# Fitting an antibody to the charged and apolar surfaces of an acyl carrier protein

The site on this bacterial acyl carrier protein posed a mixed chemical problem. A helix exposed methionine, leucine and valine side chains, while the surface around it was rich in aspartate and glutamate. An antibody Fv had to cover the apolar patch without leaving the nearby carboxylates deprived of both water and polar partners.

Target sequence: MTPEAIRAAVLSILGGIAPEVDLAAIRPDADLRDALDIDSMDFLRFVVRLDERLGVSVPEKDYARVRTLASCIAYLSERGASERGPPRPG

Starting Fv: VH: EVQLLESGGGLVQPGGSLRLSCAASGFTSSALLSSWVRQAPGKGLEWVSSILVNGGSTYYADSVKGRFTISRDNSKNTLYLQMNSLRAEDTAVYYCARYEYDRYTGKLTFEVWGQGTTVTVSS VL: QAVLTQPASLSASPGASASLTCTLRSGFRVRRFSIYWYQQKPGSPPQYLLRYSSDSNKQQGSGVPSRFSGSKDASANAGILLISGLQSEDEADYYCMIIDKYQQVFGGGTKLTVL

Predicted structure:
Amino acid sequence: MTPEAIRAAVLSILGGIAPEVDLAAIRPDADLRDALDIDSMDFLRFVVRLDERLGVSVPEKDYARVRTLASCIAYLSERGASERGPPRPG
Amino acid sequence: EVQLLESGGGLVQPGGSLRLSCAASGFTSSALLSSWVRQAPGKGLEWVSSILVNGGSTYYADSVKGRFTISRDNSKNTLYLQMNSLRAEDTAVYYCARYEYDRYTGKLTFEVWGQGTTVTVSS
Amino acid sequence: QAVLTQPASLSASPGASASLTCTLRSGFRVRRFSIYWYQQKPGSPPQYLLRYSSDSNKQQGSGVPSRFSGSKDASANAGILLISGLQSEDEADYYCMIIDKYQQVFGGGTKLTVL
């Protein structure tokens, strides 16, 4: 995926977690937990959603590398992110 | 809906070991965090241990660190607590809890608790 | 280390409201945490009631009546469980909890009596 496509997918996931936040106003270097006012469980949900939607598993040791929008896009690009459809039941 | 069922409790002498299990039914690949919480007779709730589903990192209360080991078997959808070097103060009802979300919508983290299993450590 | 403090007991009349507080130790900001609430009746396991982080980030437990609600008082550094329209079956122990670095921290519990 291009960095632009990765950015769009990441913002789509964040919009599901923090629907009242103006995603266009997020600075690329701002800490996502602070910018979105989300707790550690919401951040964990974000990380798991990255795996489901983009095929990139982020272990806890790498959470610091996905705490900003810019670093998250770089991490996902480095790890070969690819758009995945939502899983279906059955 | 997920249901949790703990098992493996019983009467054990100090210094002994038990392994608790927590089987999840109804479904599952959506857990974010699983934990063990205990309640001694007449006391409040005390966190014991947690495990992250993604990456498998583990966390322990100071009172159990080095004696208890949390683990998962994803093929059986089962959470375990291996308890070694048991002490009288470990006597409690042990609950498992899971924090989950709906993987199809990506919405809402929610919490499910089991019914508990009783561990009694007495000489 | 994070610590949650709850009053040991609280009494309220049927039909009134009860406001149960859960105070986070100085040095930790309640703004940074979701506050989880549980009800426990004698002889039964705890039941999850709700989680509150903000008005846009909250969750009611399955089957939990809307008369149970959460909030925060930032000036008191506390989470609050509000129970309105109190009924006799609301008499129970109530625990708050936060997750700090994936470790759960429980308050000591409040015994609510409905007189």

All structures and effects here were predicted by a model, not measured, and real binding may differ. Antibody residues carry H: or L: for the heavy or light chain, target residues carry no prefix, and numbering is sequential along each chain.

In the starting model, H:Leu32, H:Leu33, H:Tyr99 and L:Ile99 surrounded Met41. The second heavy-chain loop reached Glu60, while the first and second light-chain loops faced Glu20 and the acidic stretch from Asp34 to Asp42. Each mutant was compared with the reference, meaning the best design up to that point.

## H:V53P + L:R31G

This pair of substitutions was expected to make little difference, so the starting design remained the reference. H:Pro53 rested against Val48, whereas the valine had made no lasting contact, and glycine removed the salt bridge from L:Arg31 to Asp37. This mutant alone could not distinguish two neutral changes from two that cancelled.

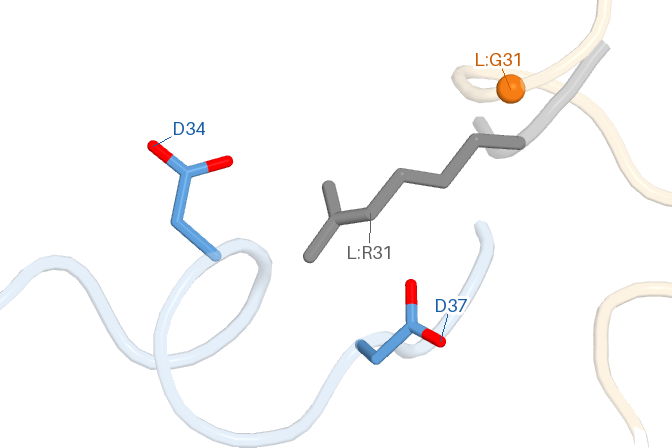
L:R31G beside Asp34 and Asp37, with the old side chain in gray, the new residue in orange and target residues in blue. These views use one predicted model apiece and draw its polar contacts as dashes; the description keeps to bonds found in a majority of the models.

## L:Y102R

Arginine here was expected to hurt and was not kept. L:Tyr102 had lain against Ser40, Leu44 and Tyr63, and its replacement traded those contacts for a salt bridge to Glu60. Other contacts rearranged too, with L:Arg31 losing its bridge to Asp37. An ion pair was apparently poor compensation for a ring covering partly apolar surface.

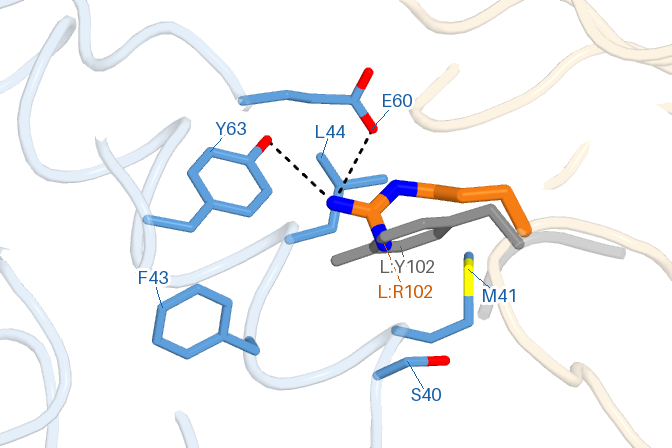
L:Y102R with Ser40, Leu44, Glu60 and Tyr63.

## H:L108Y

The model gave this mutant no clear advantage, and the reference stood. H:Leu108 had only grazed Arg45, whereas tyrosine lay firmly against it. Aromatic rings often pair well with arginine, but the closer contact brought no evident benefit here.

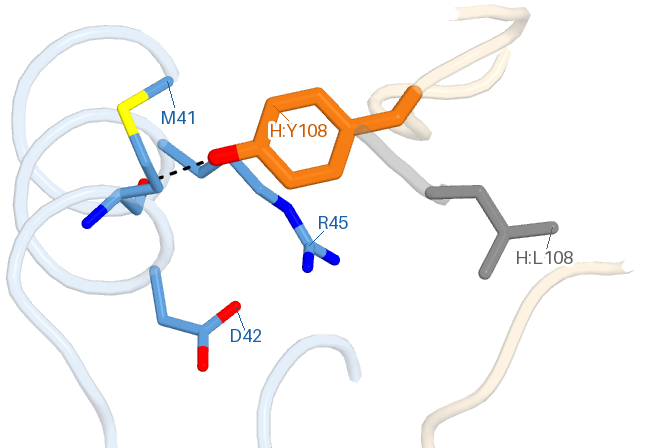
H:L108Y with Met41, Asp42 and Arg45.

## L:R31G

On its own, this substitution was expected to help, and the mutant became the reference. Glycine gave up the salt bridge to Asp37, but L:Arg29 took it over, and L:Arg32 settled against Ile38 and hydrogen-bonded to its backbone. L:Ser34 lost a hydrogen bond to Asp39, and L:Ser56 eased away from Glu20.

Glycine may have let the loop place its other arginines better in this background. The earlier neutral pair now suggested that H:V53P had offset that benefit.

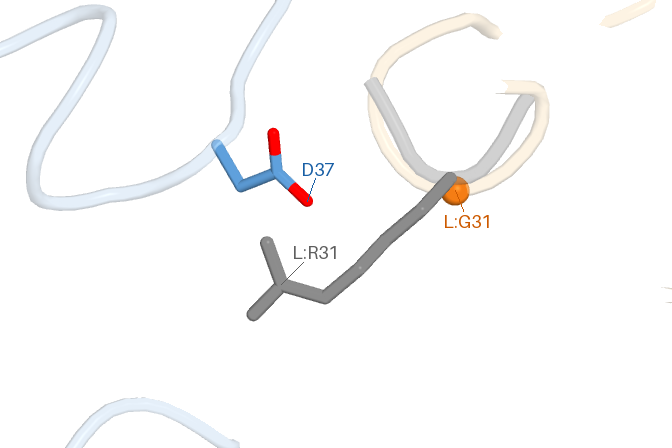
L:R31G near Asp37, with the old binder superimposed on the new pose.

## L:S53K

Lysine at this position was expected to help and was carried forward. L:Ser53 had made no consistent contact, but the longer side chain formed a salt bridge with Glu20 and a hydrogen bond to the backbone of Asp37. Nearby, L:Arg32 bonded to the backbone of Arg33, and L:Asn57 moved against Pro19. The likely advantage was a positive charge with enough reach to enter this acidic region.

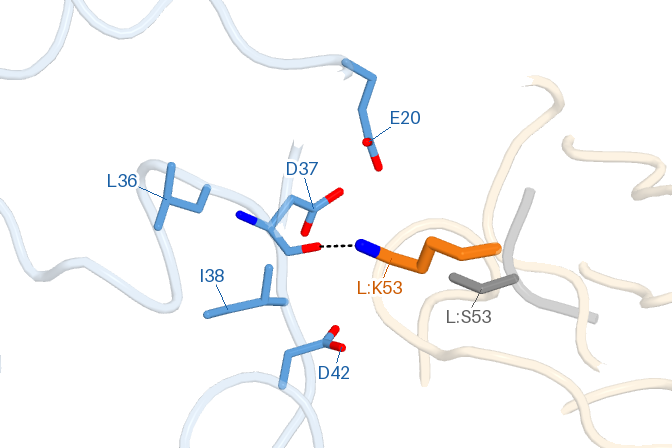
L:S53K with Glu20, Asp37, Ile38 and Asp42.

## L:S56M + L:N57I

Together these substitutions were expected to help, giving a new reference. L:Ser56 had by then only brushed Pro19 and Glu20, and methionine covered both. Isoleucine kept the contact with Pro19 but gave up the asparagine's hydrogen bond to the Ile17 backbone. Glu20 also changed partners, losing its bridge to L:Lys53 and accepting a hydrogen bond from L:Ser54. Better apolar cover around the proline was a plausible explanation, although neither substitution was tested alone.

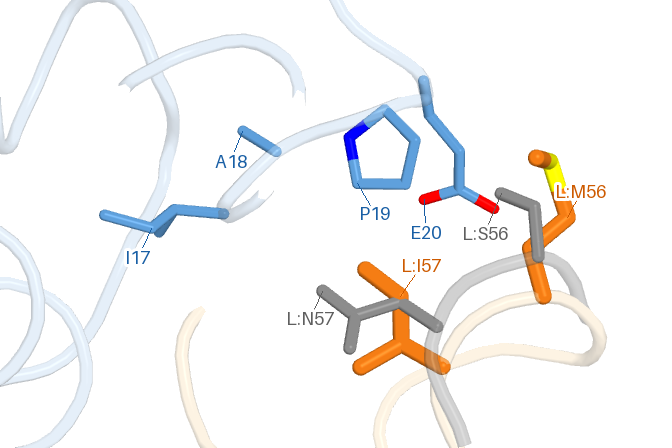
L:S56M + L:N57I with Ile17, Ala18, Pro19 and Glu20.

## L:I99V + L:Y102N

This mutant was expected to hurt badly and was set aside. Valine retained only a trace of the contact between L:Ile99 and Met41. Asparagine lost the tyrosine's fit against Ser40 and Tyr63, along with its backbone hydrogen bond to Ser40. The antibody shifted on the target, gaining polar contacts with Asp39 and Asp42 but losing the bridge from L:Arg29 to Asp37. Either smaller side chain could have been responsible on this evidence.

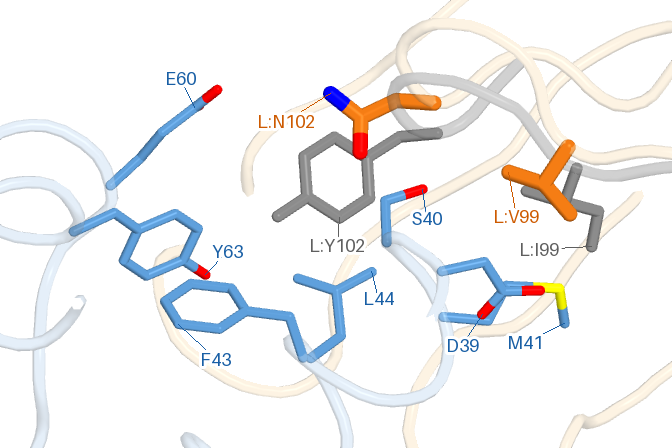
L:I99V + L:Y102N with Ser40, Met41, Leu44 and Tyr63.

## H:S57G

Removing this side chain was expected neither to help nor to hurt, and the reference kept its serine. H:Ser57 had leaned on Glu60 and hydrogen-bonded to it, while glycine hardly reached it. That bond was probably worth little, as is common when water can take a partner's place.

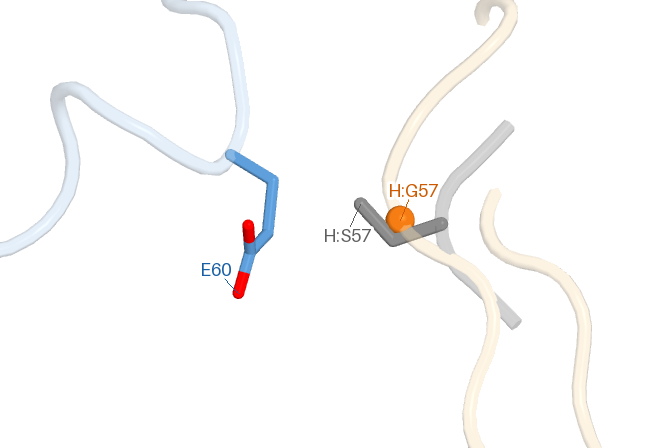
H:S57G beside Glu60.

## L:I99V + L:Y102I

No appreciable change was expected from this pair, so it was not adopted. This time L:Val99 stayed against Met41. L:Ile102 preserved both the close contact and the backbone hydrogen bond with Ser40, though not the contact with Tyr63.

The mutant differed from L:I99V + L:Y102N only at L:102, which tied the earlier penalty to asparagine in that pairing. The position seemed to need apolar bulk, but not necessarily a ring.

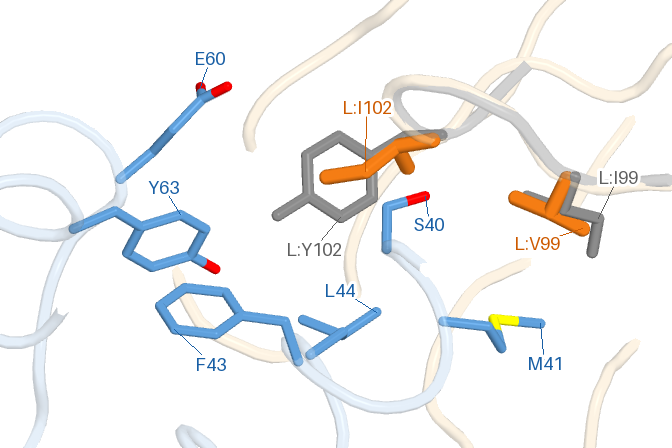
L:I99V + L:Y102I with Ser40, Met41, Leu44 and Tyr63.

## L:G31R + L:M56S

Restoring these two starting residues was expected to leave matters much as they were, and the reference was retained. L:Arg31 regained its salt bridge to Asp37, and L:Ser56 replaced the methionine's cover of Pro19 and Glu20 with a hydrogen bond to Glu20.

The contacts did not explain why undoing a previously helpful substitution cost nothing here. The benefit of glycine may have depended on its surroundings, and methionine may not have been the important half of L:S56M + L:N57I.

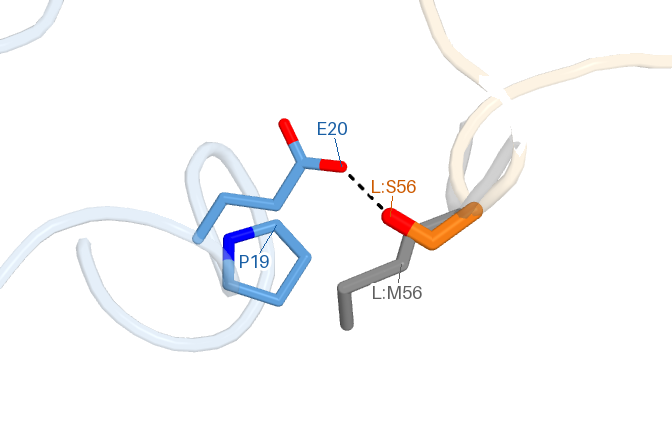
L:M56S with Pro19 and Glu20.

## L:S34D + L:D100K

These changes of charge were expected to hurt severely, and neither was kept. L:Asp34 preserved the serine's backbone hydrogen bond to Asp39 but placed a carboxylate close to both Asp39 and Asp42. Position L:100 only skimmed Ser40 with either side chain, and H:Gly106 lost its backbone bond to Arg45. Repulsion at L:34 was the most natural reading, although a contribution from the lysine could not be excluded.

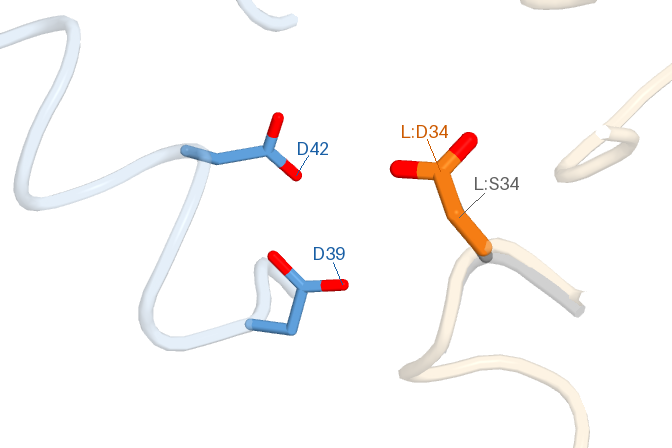
L:S34D with Asp39 and Asp42.

## H:V53Y

Tyrosine here was expected to be roughly neutral, leaving the reference in place. The ring lay across Leu44 and Val48, where valine had scarcely reached Val48. However, H:Asn54 lost its hydrogen bond to the Val58 backbone, and H:Ser57 drew back from Glu60. Gains and losses along the loop may have balanced.

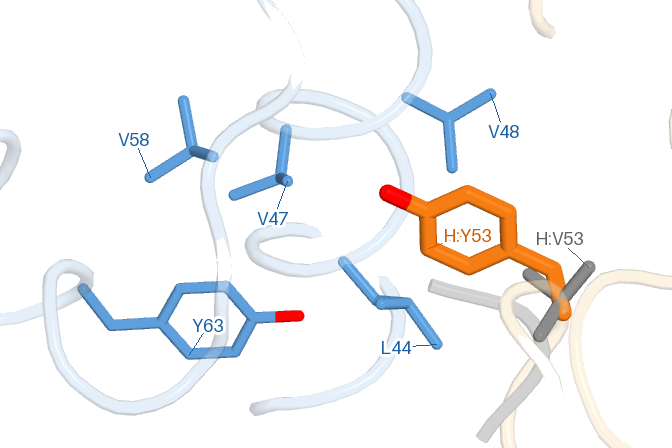
H:V53Y with Leu44, Val48, Val58 and Tyr63.

## H:S57L + L:F33Y

This mutant came out about level with the reference in the prediction and was not carried forward. Leucine still touched Glu60 but lacked the serine's hydrogen bond, again suggesting that the bond was dispensable. L:Tyr33 sat against Asp39 much as phenylalanine had. Elsewhere, H:Asn54 gained a hydrogen bond to Tyr63, and H:Leu108 slipped off Arg45.

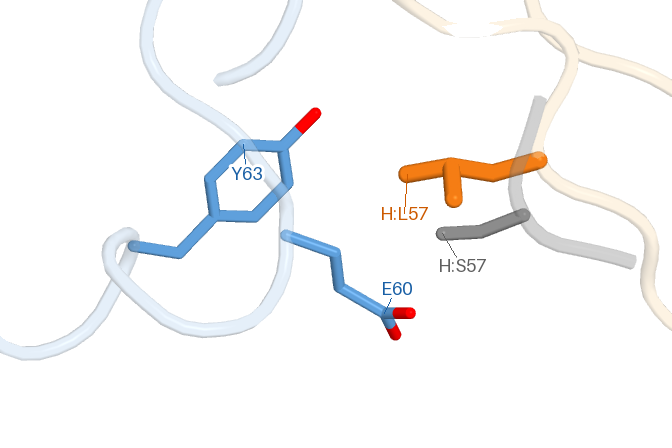
H:S57L with Glu60 and Tyr63.

## L:S54F + L:Y102D

The combination was expected to hurt greatly and was dropped. L:Phe54 lay against Glu20 but could not donate the serine's hydrogen bond. L:Asp102 gave up the tyrosine's hold on Ser40 and Tyr63, making only glancing contact with Arg33 and Ser40. Although some contacts formed elsewhere, L:Arg29 and L:Arg32 lost their bridges to Asp37 and Asp34. The result fitted the poor showing of other strongly polar residues at L:102, but the phenylalanine's share was unknown.

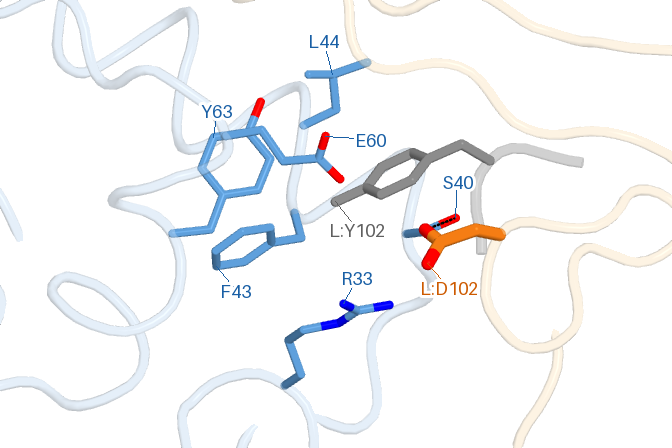
L:Y102D with Arg33, Ser40, Leu44, Glu60 and Tyr63.

## L:R32Y

Replacing this arginine was expected to hurt, so the reference kept it. Tyrosine still lay along Asp37, Ile38 and Asp39, but the salt bridge to Asp34 became a hydrogen bond, and the backbone-to-backbone bond with Asp39 disappeared. Covering the same residues apparently could not make up for the lost charge and backbone pairing.

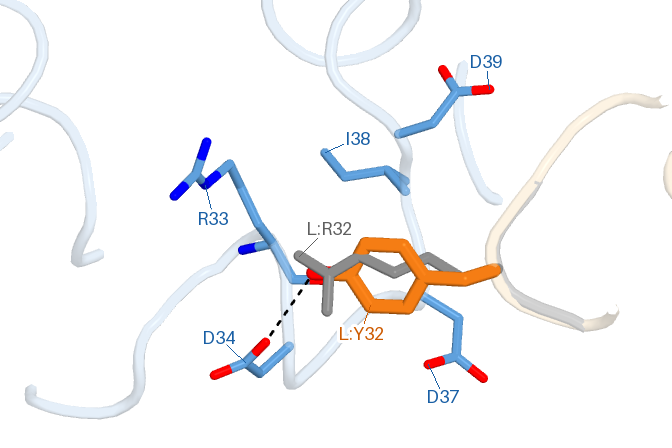
L:R32Y with Asp34, Asp37, Ile38 and Asp39.

## The resulting design and what the target asked of it

The best design overall carried L:R31G + L:S53K + L:S56M + L:N57I. Together these substitutions were expected to help greatly relative to the start, and the interface was predicted with confidence.

Final Fv: VH: EVQLLESGGGLVQPGGSLRLSCAASGFTSSALLSSWVRQAPGKGLEWVSSILVNGGSTYYADSVKGRFTISRDNSKNTLYLQMNSLRAEDTAVYYCARYEYDRYTGKLTFEVWGQGTTVTVSS VL: QAVLTQPASLSASPGASASLTCTLRSGFRVGRFSIYWYQQKPGSPPQYLLRYKSDMIKQQGSGVPSRFSGSKDASANAGILLISGLQSEDEADYYCMIIDKYQQVFGGGTKLTVL

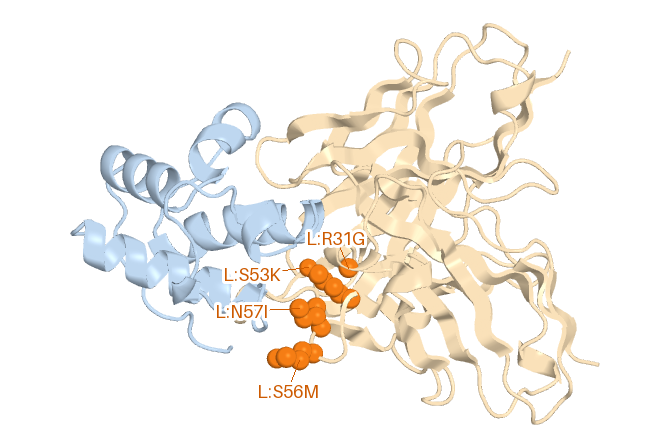
The whole final complex, with the target in pale blue, the binder in pale orange and side chains that differ from the start as orange spheres.

The predictions favored an apolar centre with positive and polar groups beside it. H:Leu32, H:Leu33, H:Leu52, H:Tyr99, H:Tyr101 and L:Ile99 covered the helix face formed by Met41, Leu44 and Val48, although only L:Ile99 among them was varied. Next to Ser40, L:102 called for a bulky, largely apolar side chain, either tyrosine or, in the pairing tested, isoleucine.

Along the acidic stretch, the models favored arginine at L:32 for Asp34 and lysine at L:53, which bridged to Asp42 in the final complex. Asp37 could take its arginine partner from either L:29 or L:31. At Pro19 and Glu20, the preferred arrangement combined apolar cover from L:Ile57 and L:Met56 with a hydrogen bond from L:Ser54, though the methionine appeared replaceable.

The predictions argued against charged or small polar residues at L:102, against giving up the arginine at L:32 and, less cleanly, against a carboxylate at L:34. Extra bulk at H:53 or H:108 brought no clear gain, and H:57 tolerated very different side chains. Matching the local chemistry appeared to matter more than simply adding contact.